# Mutations in a minibinder against ribosomal protein bL21c

The target was large ribosomal subunit protein bL21c from Guillardia theta.

Target sequence: MKYAIIEASGKQFWVEPGRFYDFNSLNVEPGDKIALTRVLLINDNGNITVGKPCLDNVKVEATVLGHLRGQKVTVYKMQPKKKTRKKQGHRTNLTRLLIDNIIN

Starting binder sequence: MDPLIEQFLKKVEKLFSPRSVRRVRRQIRRVKREAEAEAGDMSPEAARSRFLRRALFKALRILAGD

Structure prediction before any mutation:
Amino acid sequence: MKYAIIEASGKQFWVEPGRFYDFNSLNVEPGDKIALTRVLLINDNGNITVGKPCLDNVKVEATVLGHLRGQKVTVYKMQPKKKTRKKQGHRTNLTRLLIDNIIN
Amino acid sequence: MDPLIEQFLKKVEKLFSPRSVRRVRRQIRRVKREAEAEAGDMSPEAARSRFLRRALFKALRILAGD
Repeated sequence: MKYAIIEASGKQFWVEPGRFYDFNSLNVEPGDKIALTRVLLINDNGNITVGKPCLDNVKVEATVLGHLRGQKVTVYKMQPKKKTRKKQGHRTNLTRLLIDNIIN
Repeated sequence: MDPLIEQFLKKVEKLFSPRSVRRVRRQIRRVKREAEAEAGDMSPEAARSRFLRRALFKALRILAGD
């Protein structure tokens, strides 16, 4: 079992080759191949390596699958008195990456 | 304790201050108690994966402040 814990946009991701994950929007195009370099930890078949804070000789190769928008559920609260209804919606732009390989 | 956590702690002890290591150990014990309380009908493999993910994430967050 091989995986890495990486950091992107202040978030941590447990990633495995052959799976996709949604990251905060990146300036890339679908089909692009990129490397994720802020690797905090890897596990290579039970052998853990820890960075301080990042591992220098490790990269995670990924292929851009596309962009999408996360959508929060908008919650409306019915008020017993007249008040302007406040609509609260926030959509996060996301980039979906397929993790191809962990090179260590 | 989980063998992978023990290996992680051995590596961390060589790299980080004793104070940070003590905080990490305390946090991992807390995560373990929470995971055991929440396991319910989870398979042993799923429960272990959930524990490891949470333990390592929180530990790495502590170490980032070192």

All structures and binding effects described here were computed rather than measured.

(1) The first candidate carried L4F, F8R and R53G. In the starting binder, Leu4 and Phe8 of helix 1 lay against target Ile48, Phe8 also met target Leu41 and Val50, and Arg53 of helix 3 rested on target Trp14. Predicted affinity was far lower, and no reliable bound structure emerged. A charged arginine probably suited the hydrophobic patch poorly, although glycine could also have destabilized helix 3.

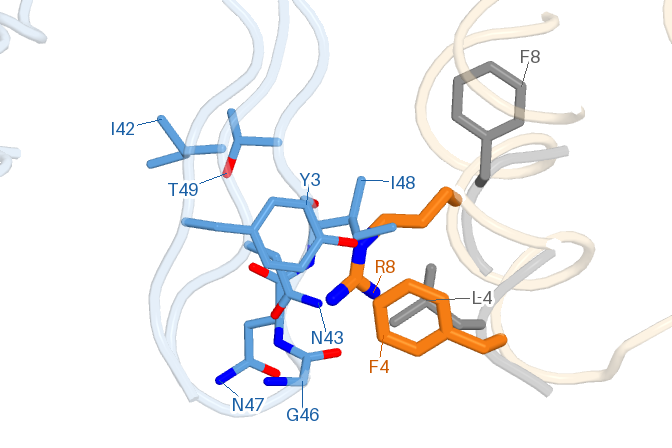
F8R and L4F are overlaid on the earlier design's pose near target Tyr3, Asn43 and Ile48, with old side chains gray, new ones orange and target residues blue. Each close-up shows one of several predicted models, with close polar atoms joined by dashes; the discussion ignores those that don't recur across predictions.

(2) Q7W, F8V and L15N altered helix 1 of the starting design. Besides the packing of Phe8, this involved hydrogen bonds from Gln7 to the backbone of target Gly46 and Ile48, and from the Leu15 backbone to target Lys52. The calculation strongly disfavored the candidate and left its placement uncertain. Losing the glutamine amide or the aromatic ring at position 8 could each have contributed.

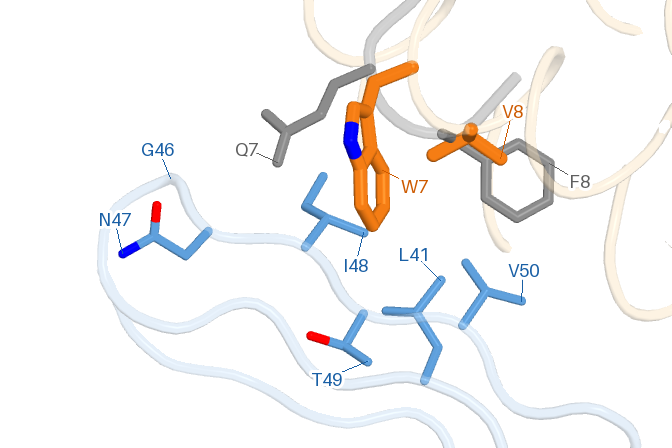
Q7W and F8V are shown with target Leu41, Gly46, Ile48 and Val50.

(3) L52F replaced a helix 3 leucine that only grazed target Trp14. The mutation was predicted to impair binding severely. No dependable complex was obtained, and the slight original contact did not explain so large an effect.

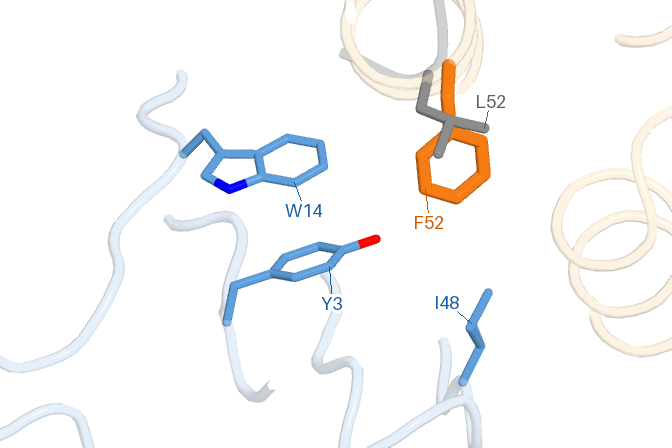
L52F is shown with target Tyr3, Trp14 and Ile48.

(4) L60F changed another helix 3 leucine, which nestled against target Ile5, Leu40 and Leu41. It was predicted to be highly damaging, and the binder could not be placed with confidence. Since both residues are hydrophobic, the likely difficulty was shape: a broad, flat ring may have matched this aliphatic surface less well than leucine.

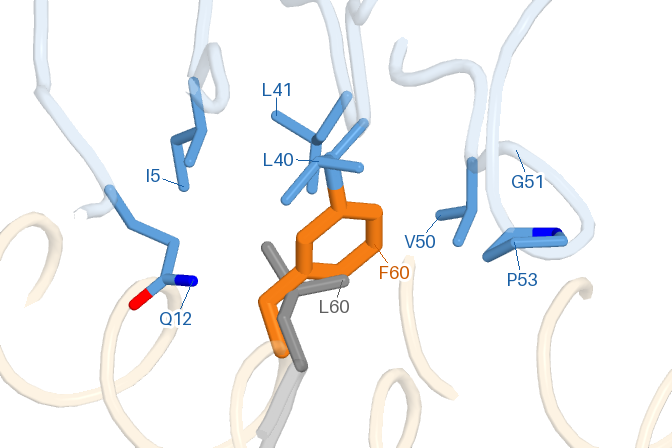
L60F is shown with target Ile5, Leu40, Leu41 and Val50.

(5) The next candidate combined L15S, R53F and R61N. Binder Leu15 had bonded through its backbone to target Lys52, Arg53 had leaned on target Trp14, and Arg61 had just brushed target Gln12. Predicted affinity fell far below that of the starting design, which remained the best so far. Without a trustworthy bound structure, the loss could not be traced to any one change.

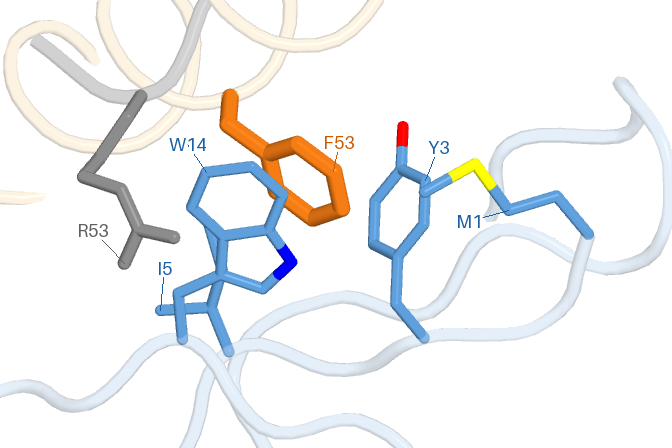
R53F is shown with target Tyr3, Ile5 and Trp14.

(6) F16Y added a hydroxyl to a binder loop residue that lay against target Lys52. This was predicted to improve binding, and the mutation was carried forward. Tyr16 formed a hydrogen bond to the backbone of target Gly51, while binder Leu15 lost its bond to target Lys52 and binder Leu56 left target Leu41. The new polar anchor on the target loop apparently outweighed those losses.

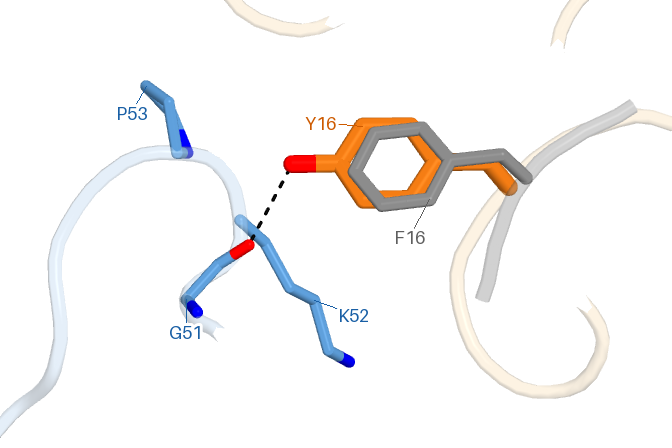
F16Y is shown with target Gly51, Lys52 and Pro53.

(7) R53H and F57V were made in helix 3 of the Tyr16 design, where Arg53 touched target Trp14 and Phe57 spanned target Ile5, Phe13 and Trp14. The calculation favored the pair, giving a new best design so far. His53 stayed on Trp14, whereas Val57 met only target Gln12. Binder Lys11 gained contact with target Val50, and binder Leu56 lost target Ile5. These exchanges offered no clear reason for the gain.

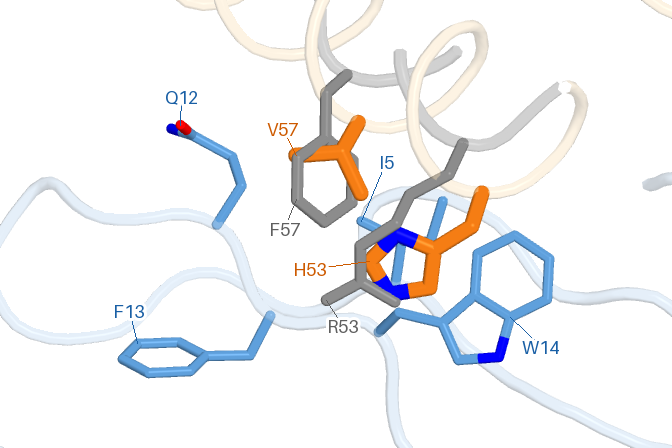
F57V and R53H are shown with target Ile5, Gln12, Phe13 and Trp14.

(8) H53R restored arginine in place of the histidine lying on target Trp14. Predicted affinity was essentially unchanged, and His53 was kept. Arg53 also touched Trp14 and added a salt bridge to target Glu16, whose benefit may have been offset by the cost of desolvating the charges. Because the two residues performed alike here, the preceding gain probably came from F57V.

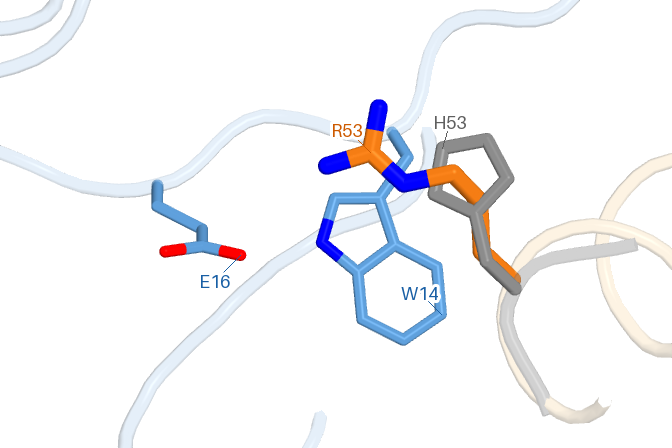
H53R is shown with target Trp14 and Glu16.

(9) L56A and R61K changed helix 3 residues that, in the best design so far, contacted target Trp14 and Gln12, respectively. Together they were predicted to be very damaging, and the binding geometry became uncertain. Alanine may have left too little hydrophobic surface at position 56, though the loss of the guanidinium group at 61 could also have mattered.

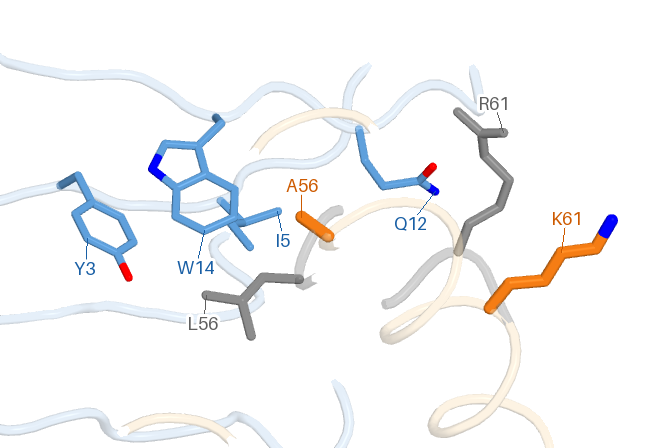
L56A and R61K are shown with target Ile5, Gln12 and Trp14.

(10) K11E reversed the charge of a helix 1 lysine that hydrogen-bonded to the backbone of target Ile48 and lay along target Ile48 and Val50. Predicted affinity dropped sharply. Glu11 kept only the Val50 contact, and binder Gln7 also lost its bond to Ile48. A carboxylate cannot donate a hydrogen bond to a backbone carbonyl, which probably loosened the helix from this target strand.

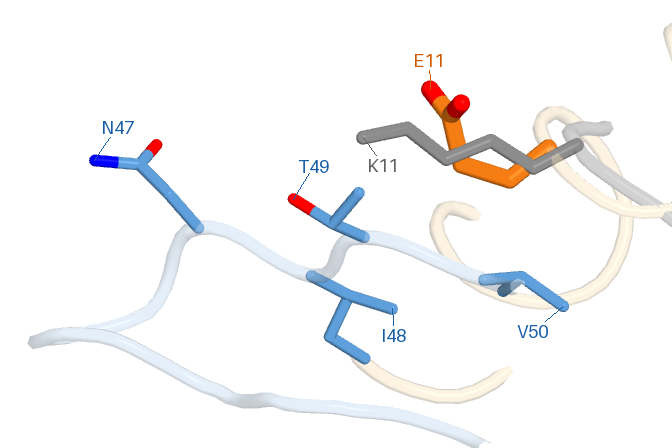
K11E is shown with target Asn47, Ile48, Thr49 and Val50.

(11) H53Y, L60F and D66L came together. Binder His53 had touched target Trp14, Leu60 had covered target Ile5, Leu40 and Leu41, and the terminal Asp66 had sat near the like charge of target Glu7. The calculation heavily disfavored the combination. Both new rings kept the old contacts, Phe60 added target Val50, and Leu66 found no lasting partner. Binder Leu52 and Leu56 gained packing, while Arg61 left target Gln12. The contacts did not account for the result, but candidate 4 made L60F the likeliest cause.

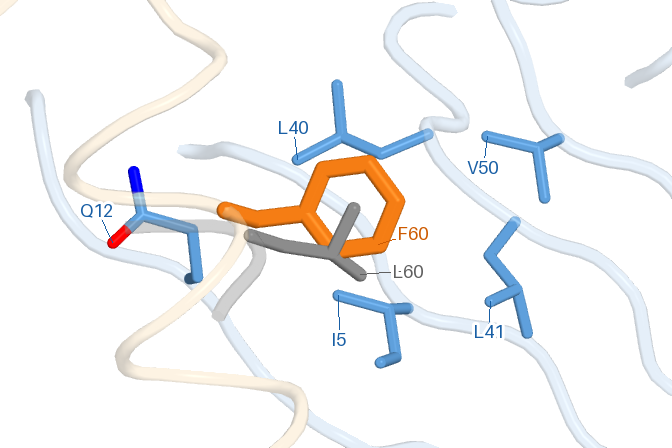
L60F is shown with target Ile5, Gln12, Leu40, Leu41 and Val50.

(12) Q7N shortened the side chain bonded to the backbone of target Gly46 and Ile48, and L56I reshaped one resting on target Trp14. The pair was predicted to impair binding greatly. Asn7 still bonded to Gly46 and touched Ile48, but both it and binder Lys11 lacked hydrogen bonds to Ile48. Ile56 added target Ile5, and binder Leu4 reached target Tyr3. The shorter amide may have disrupted the backbone bonds, although an effect of the β-branched isoleucine could not be excluded.

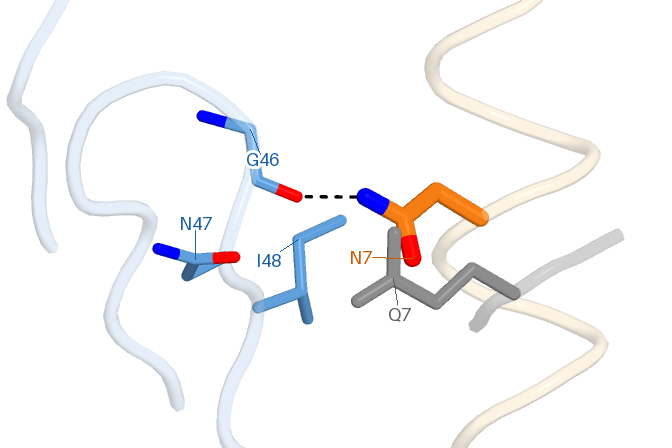
Q7N is shown with target Gly46, Asn47 and Ile48.

(13) Y16I and H53V put aliphatic residues in place of the tyrosine bonded to target Gly51 and the histidine on target Trp14. Predicted affinity was much lower, with no credible bound arrangement. Isoleucine lacks the tyrosine's hydroxyl and ring, and valine may have been too short to cover Trp14, so either could have been responsible.

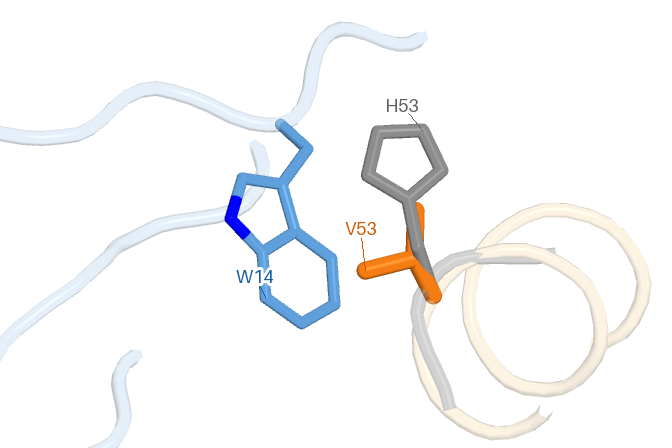
H53V is overlaid on the earlier design's pose beside target Trp14.

(14) L4E and K11V altered two helix 1 residues lying on target Ile48, with Lys11 also bonding to its backbone and touching target Val50. The calculation disfavored this candidate. Glu4 stayed on Ile48 and gained hydrogen bonds to target Tyr3 and Asn43, but Val11 retained only Val50, and binder Gln7 lost its Ile48 bond. The resemblance to K11E suggested that removing the lysine was the costly step.

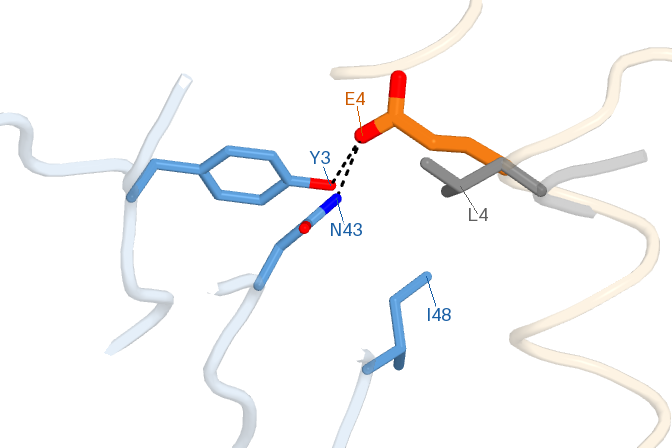
L4E is shown with target Tyr3, Asn43 and Ile48.

(15) H53M replaced the histidine on target Trp14, and D66Q neutralized the aspartate near target Glu7. The mutations were predicted to be tolerated without benefit and were not retained. Met53 maintained the Trp14 contact, Gln66 made no persistent contact, and binder Leu4 gained target Gly46. Methionine seemed an adequate partner for the indole ring, and the terminal charge repulsion appeared unimportant.

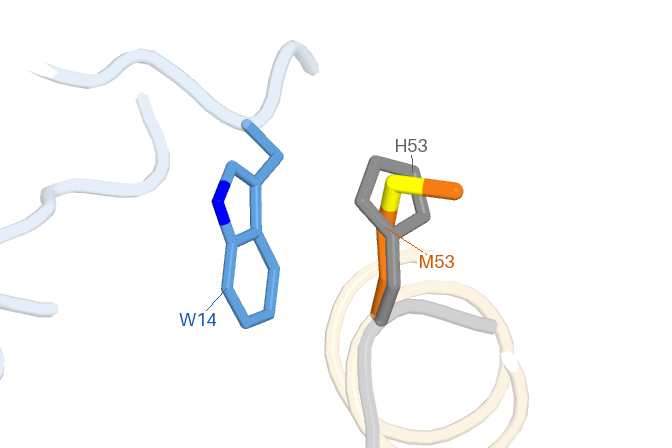
H53M is shown with target Trp14.

(16) S49R, L56F and V57F were made in helix 3 of candidate 7, still the best design so far. Ser49 had no stable target partner, Leu56 touched target Trp14, and Val57 touched target Gln12. The set was predicted to be advantageous and was carried forward. Arg49 lay on Trp14 and formed a salt bridge with target Glu16. Phe56 met target Ile5 and Leu41, Phe57 covered target Ile5, Gln12, Phe13 and Trp14, and helix 1 gained packing along target Gly46 to Ile48. Broader coverage of the strands probably helped, but no single mutation could be credited, especially as valine had earlier seemed preferable at 57.

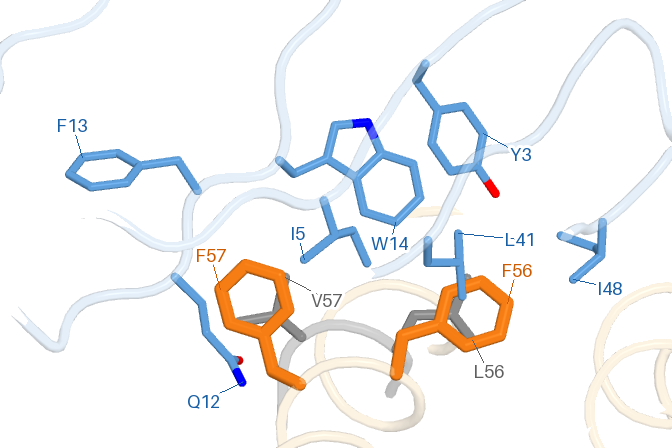
V57F and L56F are shown with target Ile5, Gln12, Phe13, Trp14 and Leu41.

(17) L15W and F57I were applied to that design, in which the Leu15 backbone bonded to target Lys52 and Phe57 covered target Ile5 and Gln12 to Trp14. Predicted affinity was lower. Trp15 leaned on Lys52 without the hydrogen bond, and Ile57 kept only Ile5 and Gln12. Binder Arg61 gained a hydrogen bond to Gln12, while binder Arg49 came near the like charge of target Arg19. Reduced aromatic packing, the missing backbone bond or repulsion may each have contributed.

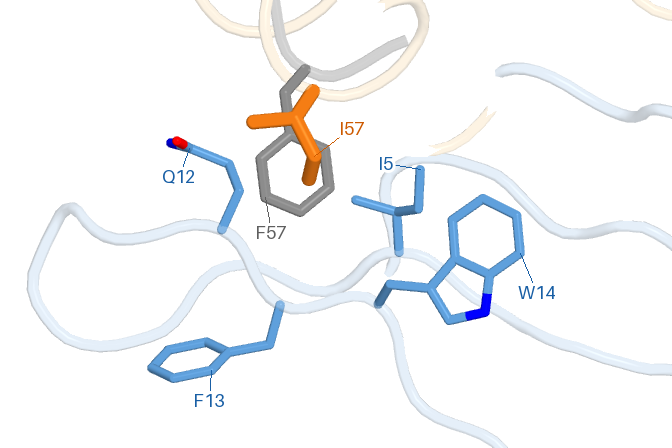
F57I is shown with target Ile5, Gln12, Phe13 and Trp14.

The best design overall was candidate 16, which differed from the start by F16Y, S49R, R53H and L56F. Its interface was modelled with confidence, and its predicted affinity was far higher than that of the starting design.

Final sequence: MDPLIEQFLKKVEKLYSPRSVRRVRRQIRRVKREAEAEAGDMSPEAARRRFLHRAFFKALRILAGD

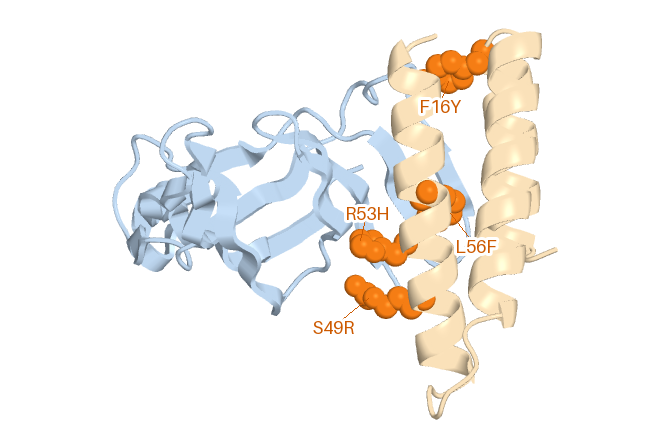
The final complex is shown with the target pale blue, the binder pale orange and the side chains that differ from the start as orange spheres.

Along the target segment from Gly46 to Lys52, the predictions favored long hydrogen-bond donors able to reach the backbone: binder Gln7, Lys11 and Tyr16. Hydrophobic Leu4 and Phe8 accompanied them around target Ile48, and the backbone of binder Leu15 bonded to target Lys52. On helix 3, the favored arrangement combined Phe56, Phe57 and Leu60 over the hydrophobic surface around target Ile5 with Arg49 beside target Trp14 and Glu16. Binder Leu52 and His53 also met Trp14, and position 53 had accepted arginine or methionine in an earlier background.

The predictions argued against phenylalanine at binder positions 52 and 60 and glutamate at 11. Less directly, since these changes came in combinations, they also disfavored replacing binder Gln7 or Phe8, removing the ring at 16, or trimming position 56 to alanine. Extra contacts alone did not reliably raise predicted affinity, and variants modelled as losing the hydrogen bonds to the backbone of target Ile48 consistently fared worse.